# A Minibinder on Adenain, Side Chain by Side Chain

The target is adenain, from Araneidae; the sequence shown may be one domain of it.

Target sequence: MNGNQIHFILSRDSTTSPFFKGVYASDKIPFIKEKKYAFVVNSDESSEPGSHWLAFYCENGCIEFFDSFGNPPDFYDSRFHEITLRYPSVCWNSTPLQNLTSNVCGMYCIYFILKRCQGNSLYSIVNNLVHCKTNDFRL

Starting binder sequence: QEFFSPEKAAENNLERFKLAMKNPSDKKKLSQSLKNAKRAFKYLARYYKENGDEEKLKLLRELAKEVAKKFSSLGAKKGDFFLDD

Computed backbone of the complex, before any changes:
């Protein structure tokens, strides 16, 4: 799944489109003034082909970082950690969700943003993905 | 909630890279997995340095050299796993 496909899905969905800001390279993340928002980011800068899709969600002074590999924000580009420093509360999933051989990180990001915008908590989303990893979610 | 393990992350990302090398014609997956393995080794090296674990840091640098040497024929460079500050 490429960035254009991710953008098309999340910008057209009536649940996500009010809050979804876009899909960005790690060096192209805009400053976002809204209190509630989501975006997808590549682990690579715009000059590179891209390696891994990640998601941010912000609401109520809490910034959330979602990684299907379960790595923290400062594992990747330093700008990801820098974003989290702007907020009084920071959470991320530390549980690996994606199998070692899978290439479906973009689909995990779409699922996270959709379910989060629907009102499900980060923990609820992660728990559901853990229970589903061996079935239909193995795209 | 499970705690993040830098050692496990390095192990997982190296394994992803090894699996990608079994199909080297998939250049995109090979390149992506190599980048993530490099990130994991750099994160782990920083973790050991910050904790003052010089013995594990030395072992990690030796492992990084072995990985780079073993896969140099597949386009991996010595600097790809360079763990210097």

Every structure described here, and every stated effect on binding, was computed by a structure prediction model, not measured in a laboratory.

## The N-terminal loop and helix 1, near the target's N71 and L100

Trial 1 combined F4L in the binder's N-terminal loop with E15A and L19G in helix 1. The set is predicted to bind more weakly than the starting design, which remained the best design so far. F4 had packed on the target's N71, P72 and F75, whereas L4 packed on S94. A15 lost E15's packing on the target's L100, and G19 lost L19's slight contact with L100 and T101. The side-chain H-bonds from K29 and Q32 to the target's backbone also disappeared. Smaller side chains probably covered less of the target, but the trial cannot divide the blame.

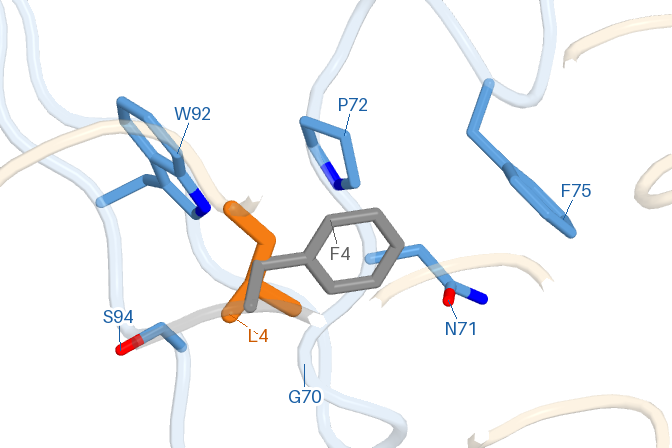
Close-up of F4L, with the old side chain in gray, the new one in orange and the target's G70, N71, P72, F75, W92 and S94 in blue. In every panel, a dashed line is a polar contact in that particular model; only those that persist from model to model count as bonds in the text.

Trial 2 kept F4L but paired it with N12L in helix 1 and with N36L and R39F in helix 2. Predicted affinity decreases, and the starting design was retained. L4 made only slight contacts, and L12 lost N12's packing on the target's L100. L36 did gain packing on F69 and Y76. F39 still packed on the target's F75 and Y76, but R39's salt bridge with D44 and its H-bonds to S43 and S51 were gone, and the whole pose shifted. Phenylalanine has no charge to offer D44, which may be part of the cost.

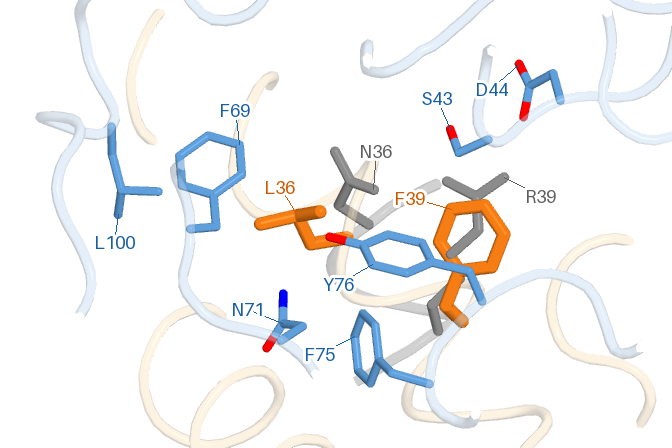
Close-up of R39F and N36L, with the target's S43, D44, F69, N71, F75, Y76 and L100.

## Helix 2, across from the target's D44 and D74

Trial 3 brought together E2K and F4M in the loop, and K35F and R46A in helix 2. The combination is expected to reduce affinity severely, so the starting design stood. The model found no placement it could trust, so there are no new contacts to read. At stake were K35's salt bridges with the target's D44 and E48, and R46's salt bridge with D74 and H-bond to that residue's backbone. Removing two positive charges from a helix that faces acidic residues is a likely contributor, though the loop changed as well.

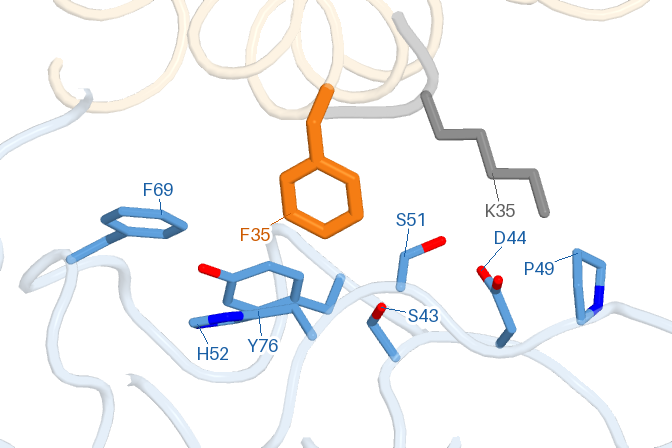
Close-up of K35F, with the target's S43, D44, P49, S51, H52, F69 and Y76.

Trial 4 tested R16V and L19Q in helix 1 alongside K35Y in helix 2. It is predicted to bind far more weakly than the starting design, which was kept. Y35 formed H-bonds to the target's S43 and S51 and packed on S51, but K35's salt bridges with D44 and E48 were lost. V16 still packed on L100 but no longer on F69, and Q19 touched nothing steadily. The pose moved too, and F4 came away from P72. The new H-bonds may simply not have repaid the lost charge pairing.

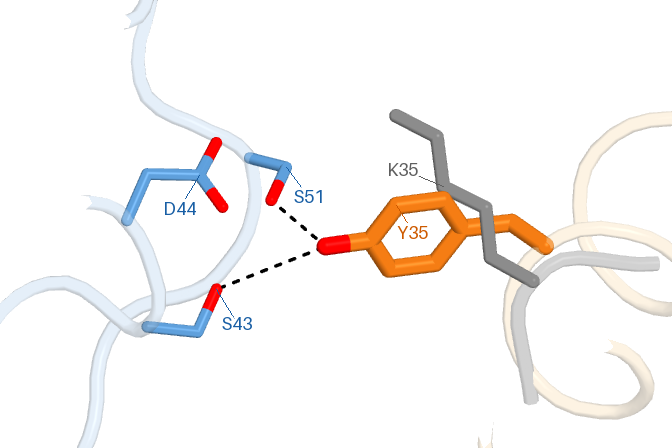
Close-up of K35Y, with the old binder laid onto the new pose and the target's S43, D44 and S51.

Trial 5 returned to the loop with E2Q and F4L, and added E15I in helix 1. Predicted affinity falls, and the starting design stayed in place. Q2 preserved the backbone H-bond to the target's S94, so that contact does not account for the drop. L4 gave up the packing on N71, P72 and F75 for slight contacts with S94 and P96, while I15 only grazed L100. Losing an aromatic ring from the loop is a reasonable suspect, but E15I changed at the same time.

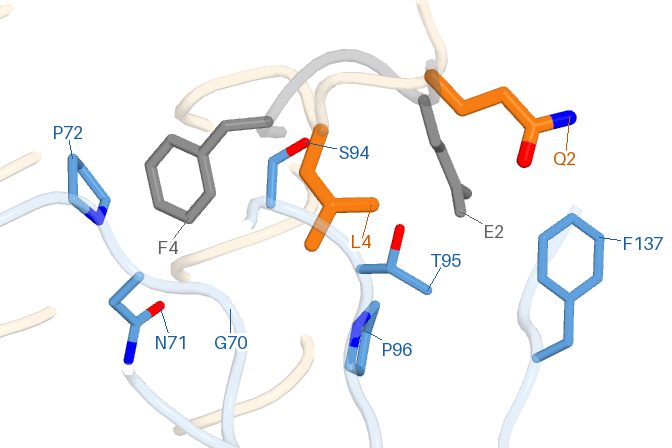
Close-up of F4L and E2Q, with the target's G70, N71, P72, S94, T95, P96 and F137.

Trial 6 joined E15D in helix 1 to A40Q, Y43S and R46Q in helix 2. Predicted affinity drops steeply, and the starting design was still the reference. No dependable pose emerged, so only the old contacts can guide us. A40 had packed on the target's F75, Y43 on P72, D74 and F75, and R46 had held D74 through a salt bridge. Serine is much smaller than tyrosine and glutamine carries no charge, so both packing and charge pairing were probably weakened.

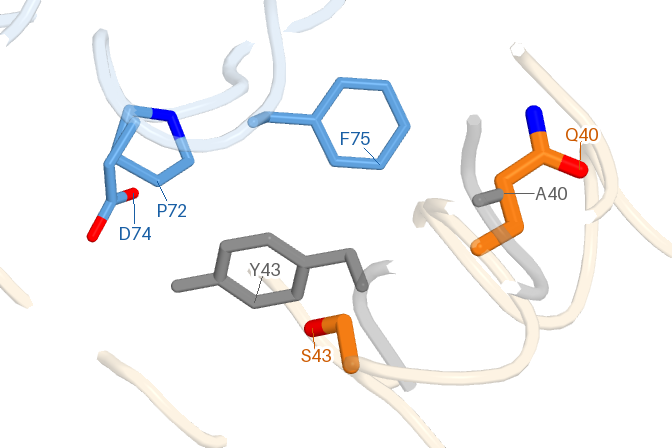
Close-up of Y43S and A40Q, with the target's P72, D74 and F75.

## The loop beside the target's S94 and N71

Trial 7 changed E2S and F3E in the loop, L19I in helix 1, and E62K in helix 3. This set is predicted to bind more tightly than the starting design, and all four mutations were carried forward as the best design so far. The contacts hardly explain why. S2 kept the backbone H-bond to the target's S94, E3 came only lightly against S94, I19 had no steady contact, and K62 lies away from the target. The gain may come from something other than direct contacts, and it belongs to the set as a whole.

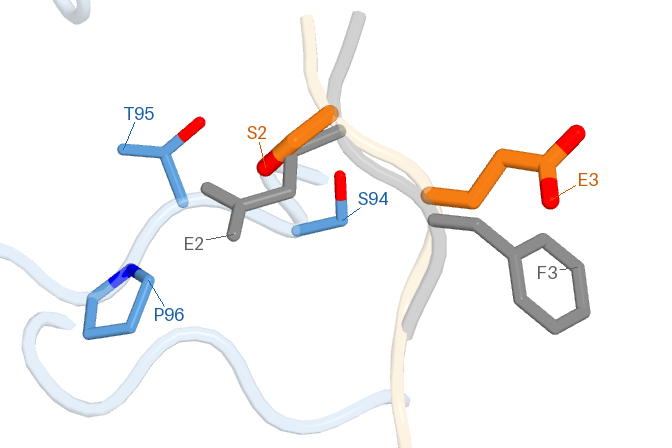
Close-up of E2S and F3E, with the target's S94, T95 and P96.

Trial 8 placed A9P and R16Q in helix 1 and R46D in helix 2. It is expected to reduce affinity drastically, so none of the three was kept. P9 packed on the target's P72 and F75, more than A9 had managed. Q16, however, packed only on N99, losing R16's packing on F69 and its H-bond to the backbone of Q98. D46 held nothing where R46 had formed a salt bridge with D74. A negative side chain near another negative one would be expected to repel it, a probable part of the loss.

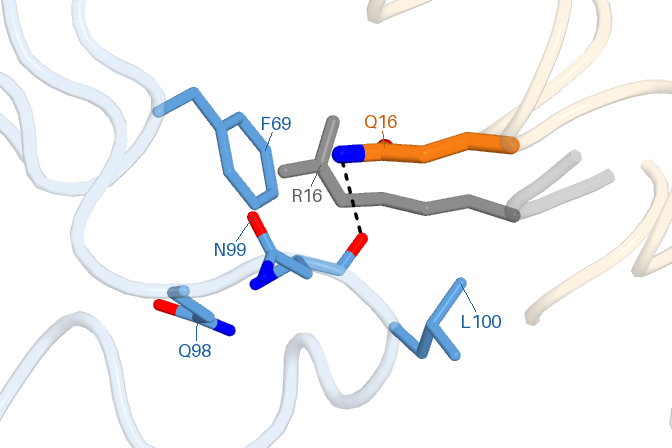
Close-up of R16Q, with the target's F69, Q98, N99 and L100.

Trial 9 made F4Y in the loop and N36Q in helix 2. Predicted affinity increases, and both mutations joined the best design so far. Y4 still packed on the target's N71 and P72, added G70, and formed an H-bond to N71, although packing on F75 was no longer seen. Q36 packed on F69, where N36 had made only light contacts. Tyrosine keeps the aromatic ring and adds a polar hydroxyl, which may suit this mixed surface, but the share due to N36Q is unknown.

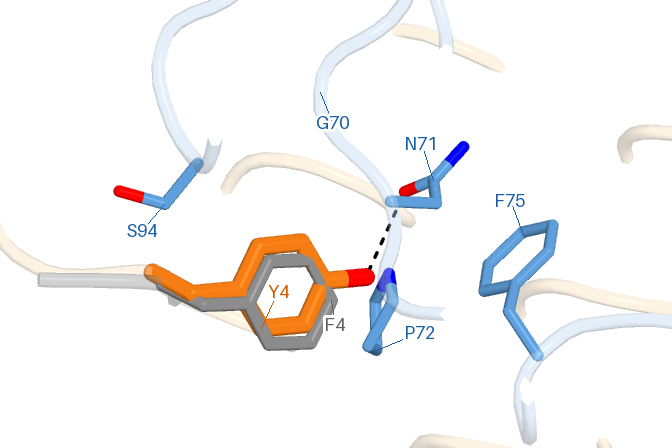
Close-up of F4Y, with the target's G70, N71, P72, F75 and S94.

## The face of helix 2, from the target's S43 to Y76

Trial 10 altered R16I in helix 1 and R39V, Y43W and R46H in helix 2. The result is predicted to bind much more weakly, and the best design so far was unchanged. The model could not settle on a trustworthy pose. R39 had linked the target's S43, D44 and S51 while packing on F75 and Y76, and R46 had paired with D74. Valine is short and uncharged, so it could not replace R39's polar contacts, but with four changes the blame stays shared.

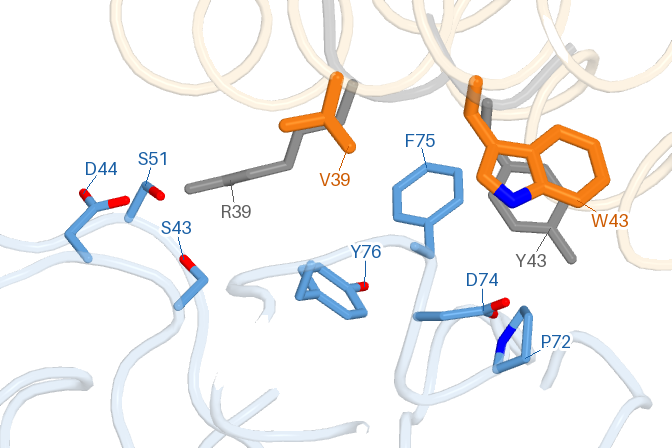
Close-up of R39V and Y43W, with the variant laid onto the earlier design's pose and the target's S43, D44, S51, P72, D74, F75 and Y76.

Trial 11 put K29L, K35H and Q36L into helix 2. Predicted affinity declines, and the best design so far held. L29 lost K29's H-bond to the backbone of the target's T101. H35 kept an H-bond to D44 but not the salt bridges with D44 and E48, and L36 packed on H52 rather than F69. R39 also lost its H-bonds to S43 and S51. Histidine is often uncharged near neutral pH, so it is probably a weaker partner for this acidic pair than lysine.

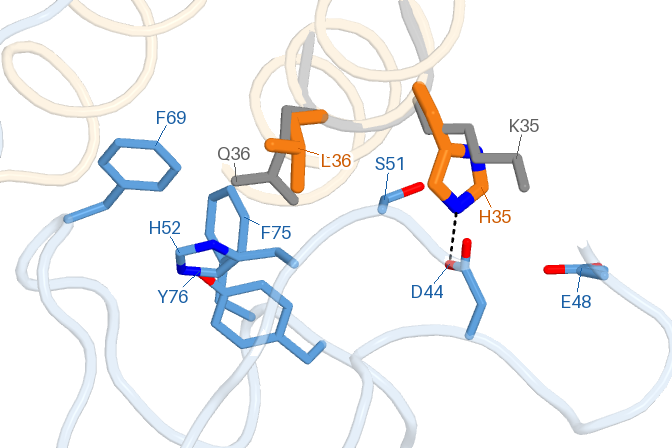
Close-up of Q36L and K35H, with the target's D44, E48, S51, H52, F69, F75 and Y76.

## Helix 1 against the target's P96 and L100

Trial 12 installed A9H, E15M and R16M, all in helix 1. Predicted affinity plunges, and the mutations were dropped. H9 gained packing on the target's G70 and S94 and H-bonds to their backbone. Meanwhile, S2 lost its backbone H-bond to S94, and Y4 lost its packing on N71 and its H-bond there. M15 made no steady contact, and M16 packed on N99 and L100 but not F69. The larger histidine may have displaced the neighboring loop.

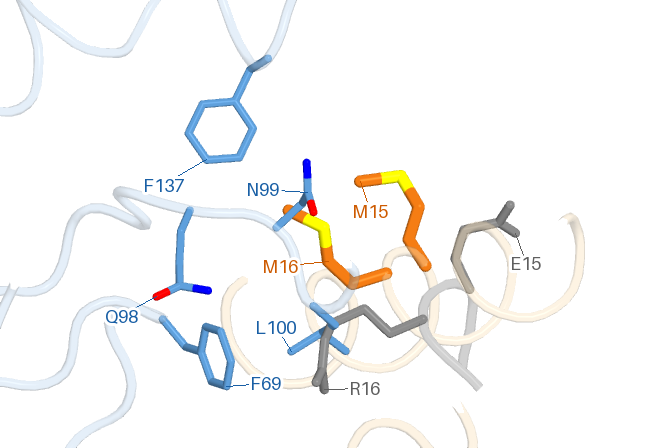
Close-up of R16M and E15M, with the target's F69, Q98, N99, L100 and F137.

Trial 13 introduced N12L in helix 1, Q32D in helix 2, and K77E in a loop. It is expected to enhance affinity, and all three mutations entered the best design so far. L12 packed on the target's P96, where N12 had packed on L100. D32 kept the packing on S51, and K28 gained an H-bond to the backbone of G50. E77, like K77, touched nothing on the target. Leucine against proline is a sensible nonpolar match, though the trial does not isolate it.

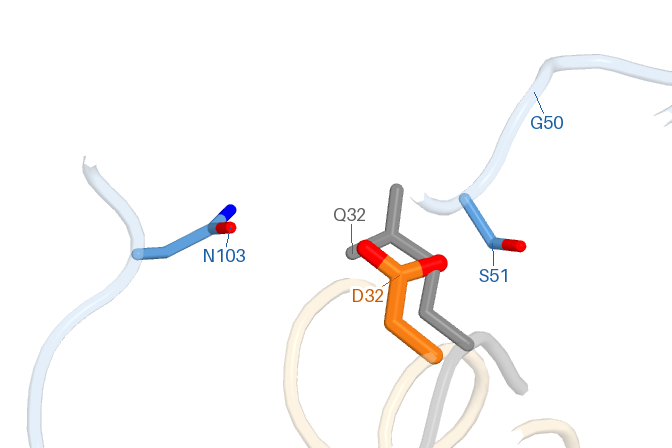
Close-up of Q32D, with the target's G50, S51 and N103.

Trial 14 tried L12R in helix 1 with Q36E and A40E in helix 2. The trio is predicted to bind far less tightly, so the best design so far survived. No reliable pose was obtained. Before the change, L12 had packed on the target's P96, Q36 on F69 and Y76 with an H-bond to Y76, and A40 on F75. Placing charged side chains against these largely nonpolar neighbors is a plausible source of trouble.

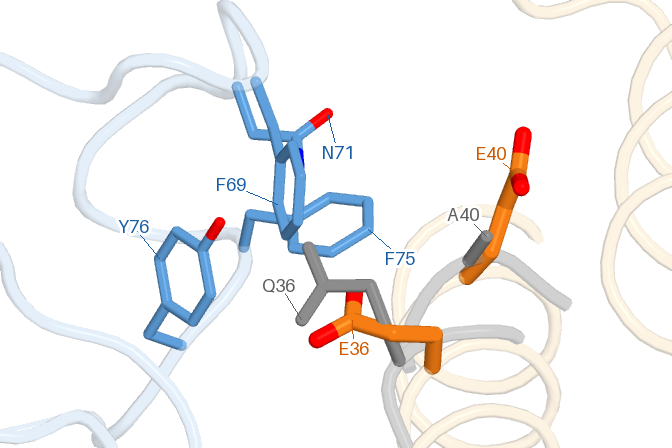
Close-up of Q36E and A40E, with the target's F69, N71, F75 and Y76.

Trial 15 paired L12V with N13Y, both in helix 1. Predicted affinity goes down, and neither mutation was retained. Y13 looked productive, with an H-bond to the target's N71 and packing on N71, F75 and L100. V12, being smaller, lost the packing on P96 and only skimmed L100. Elsewhere, R16 no longer packed on F69, and the H-bonds from R39 to S43 and from Y43 to D74 vanished. The new tyrosine's contacts may have come at the expense of these older ones.

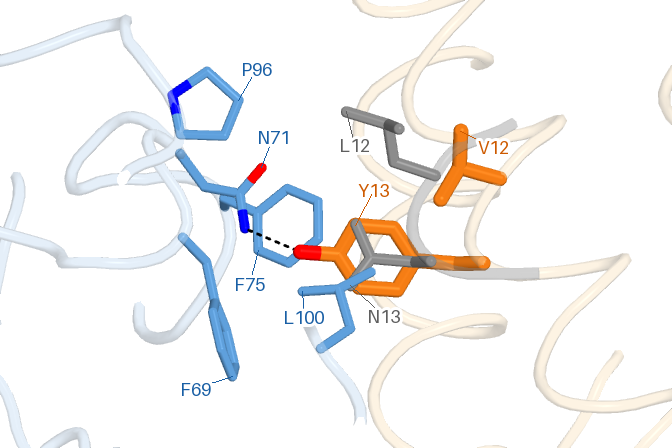
Close-up of N13Y and L12V, with the target's F69, N71, F75, P96 and L100.

## The middle of helix 2, over the target's F75

Trial 16 combined A9M in helix 1 with K29A, R39W and A40F in helix 2. Predicted affinity collapses, and the best design so far was left as it was. W39 packed on the target's S43, F75 and Y76, but it lost R39's salt bridge with D44 and its H-bonds to S43 and S51. A29 lost K29's contacts with T101. F40 still packed on F75, yet Y4 let go of N71 and P72. Added aromatic bulk probably did not make up for the missing charge and H-bonds.

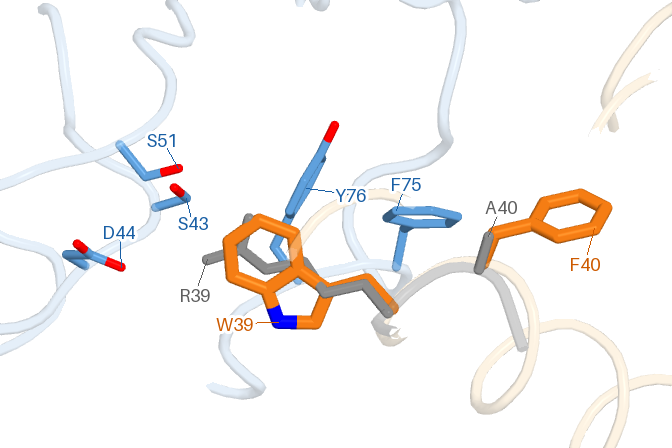
Close-up of R39W and A40F, with the target's S43, D44, S51, F75 and Y76.

Trial 17 changed K28M, Q36M and A40E, all in helix 2. It is predicted to bind far more weakly, and its mutations were discarded. M28 lost K28's H-bond to the backbone of the target's G50. M36 still packed on F69 and Y76 but without the H-bond to Y76. E40 packed on F75 and gained an H-bond to N71, while Y4 lost both its packing on N71 and its H-bond there. Methionine cannot replace the polar contacts of lysine or glutamine, which may explain part of the drop.

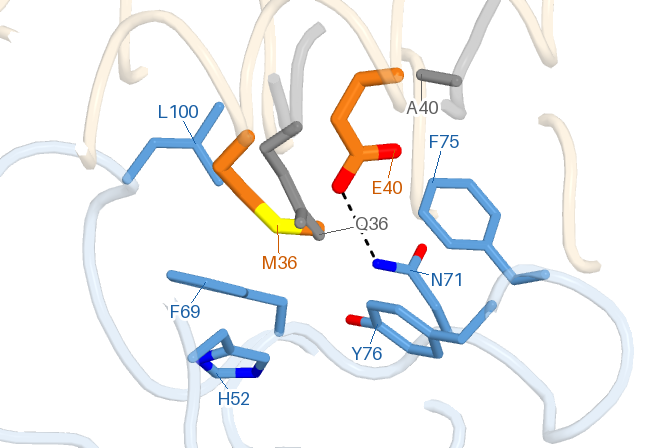
Close-up of Q36M and A40E, with the target's H52, F69, N71, F75, Y76 and L100.

That was the last trial. The overall best is the design from trial 13, which carries the mutations of trials 7, 9 and 13 and is predicted to bind far more tightly than the starting design.

Final binder sequence: QSEYSPEKAAELNLERFKIAMKNPSDKKKLSDSLKQAKRAFKYLARYYKENGDEEKLKLLRKLAKEVAKKFSSLGAEKGDFFLDD

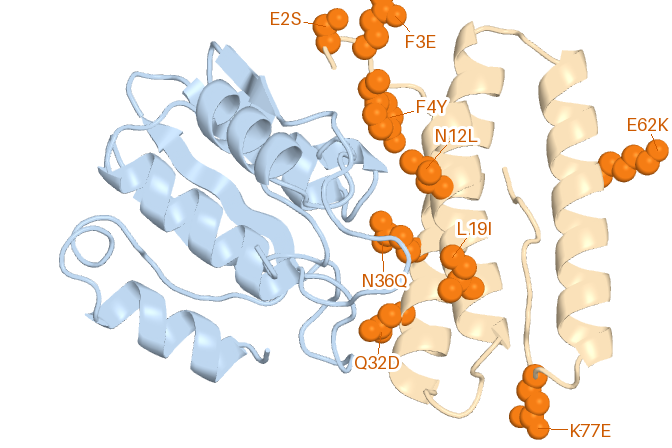
The whole final complex, with the target in pale blue, the binder in pale orange, and the side chains that differ from the start as orange spheres.

## What this target wants from a binder

No mutation was tried alone, so these lessons are what the predictions favor, not proven rules.

Helix 2 carries much of the interface. The predictions favor positive charge facing the target's acidic residues: K35 toward D44 and E48, R39 toward D44, and R46 toward D74. Every set that replaced one of them was predicted to do worse, whether the newcomer was nonpolar, aromatic, polar or, at position 46, negative. K28 and K29 are also worth keeping for their H-bonds to the target's backbone.

Between these charges, Y43 is favored against P72, D74 and F75, and a small alanine at position 40 over F75. Glutamine, glutamate and phenylalanine at 40 all appeared in sets that fared much worse. Position 36 seems to suit glutamine, which can pack on F69 and Y76 and also H-bond to Y76.

In the loop, an aromatic residue at position 4 is preferred to leucine or methionine, and tyrosine was in a set that improved. On helix 1, leucine at 12 suits P96 in the final design, although it also appeared in a weaker early set. R16 is best left alone, since every set that changed it fell sharply.

Above all, avoid trading charge and H-bonds for extra nonpolar bulk: new packing often appeared in designs that were predicted to bind more weakly.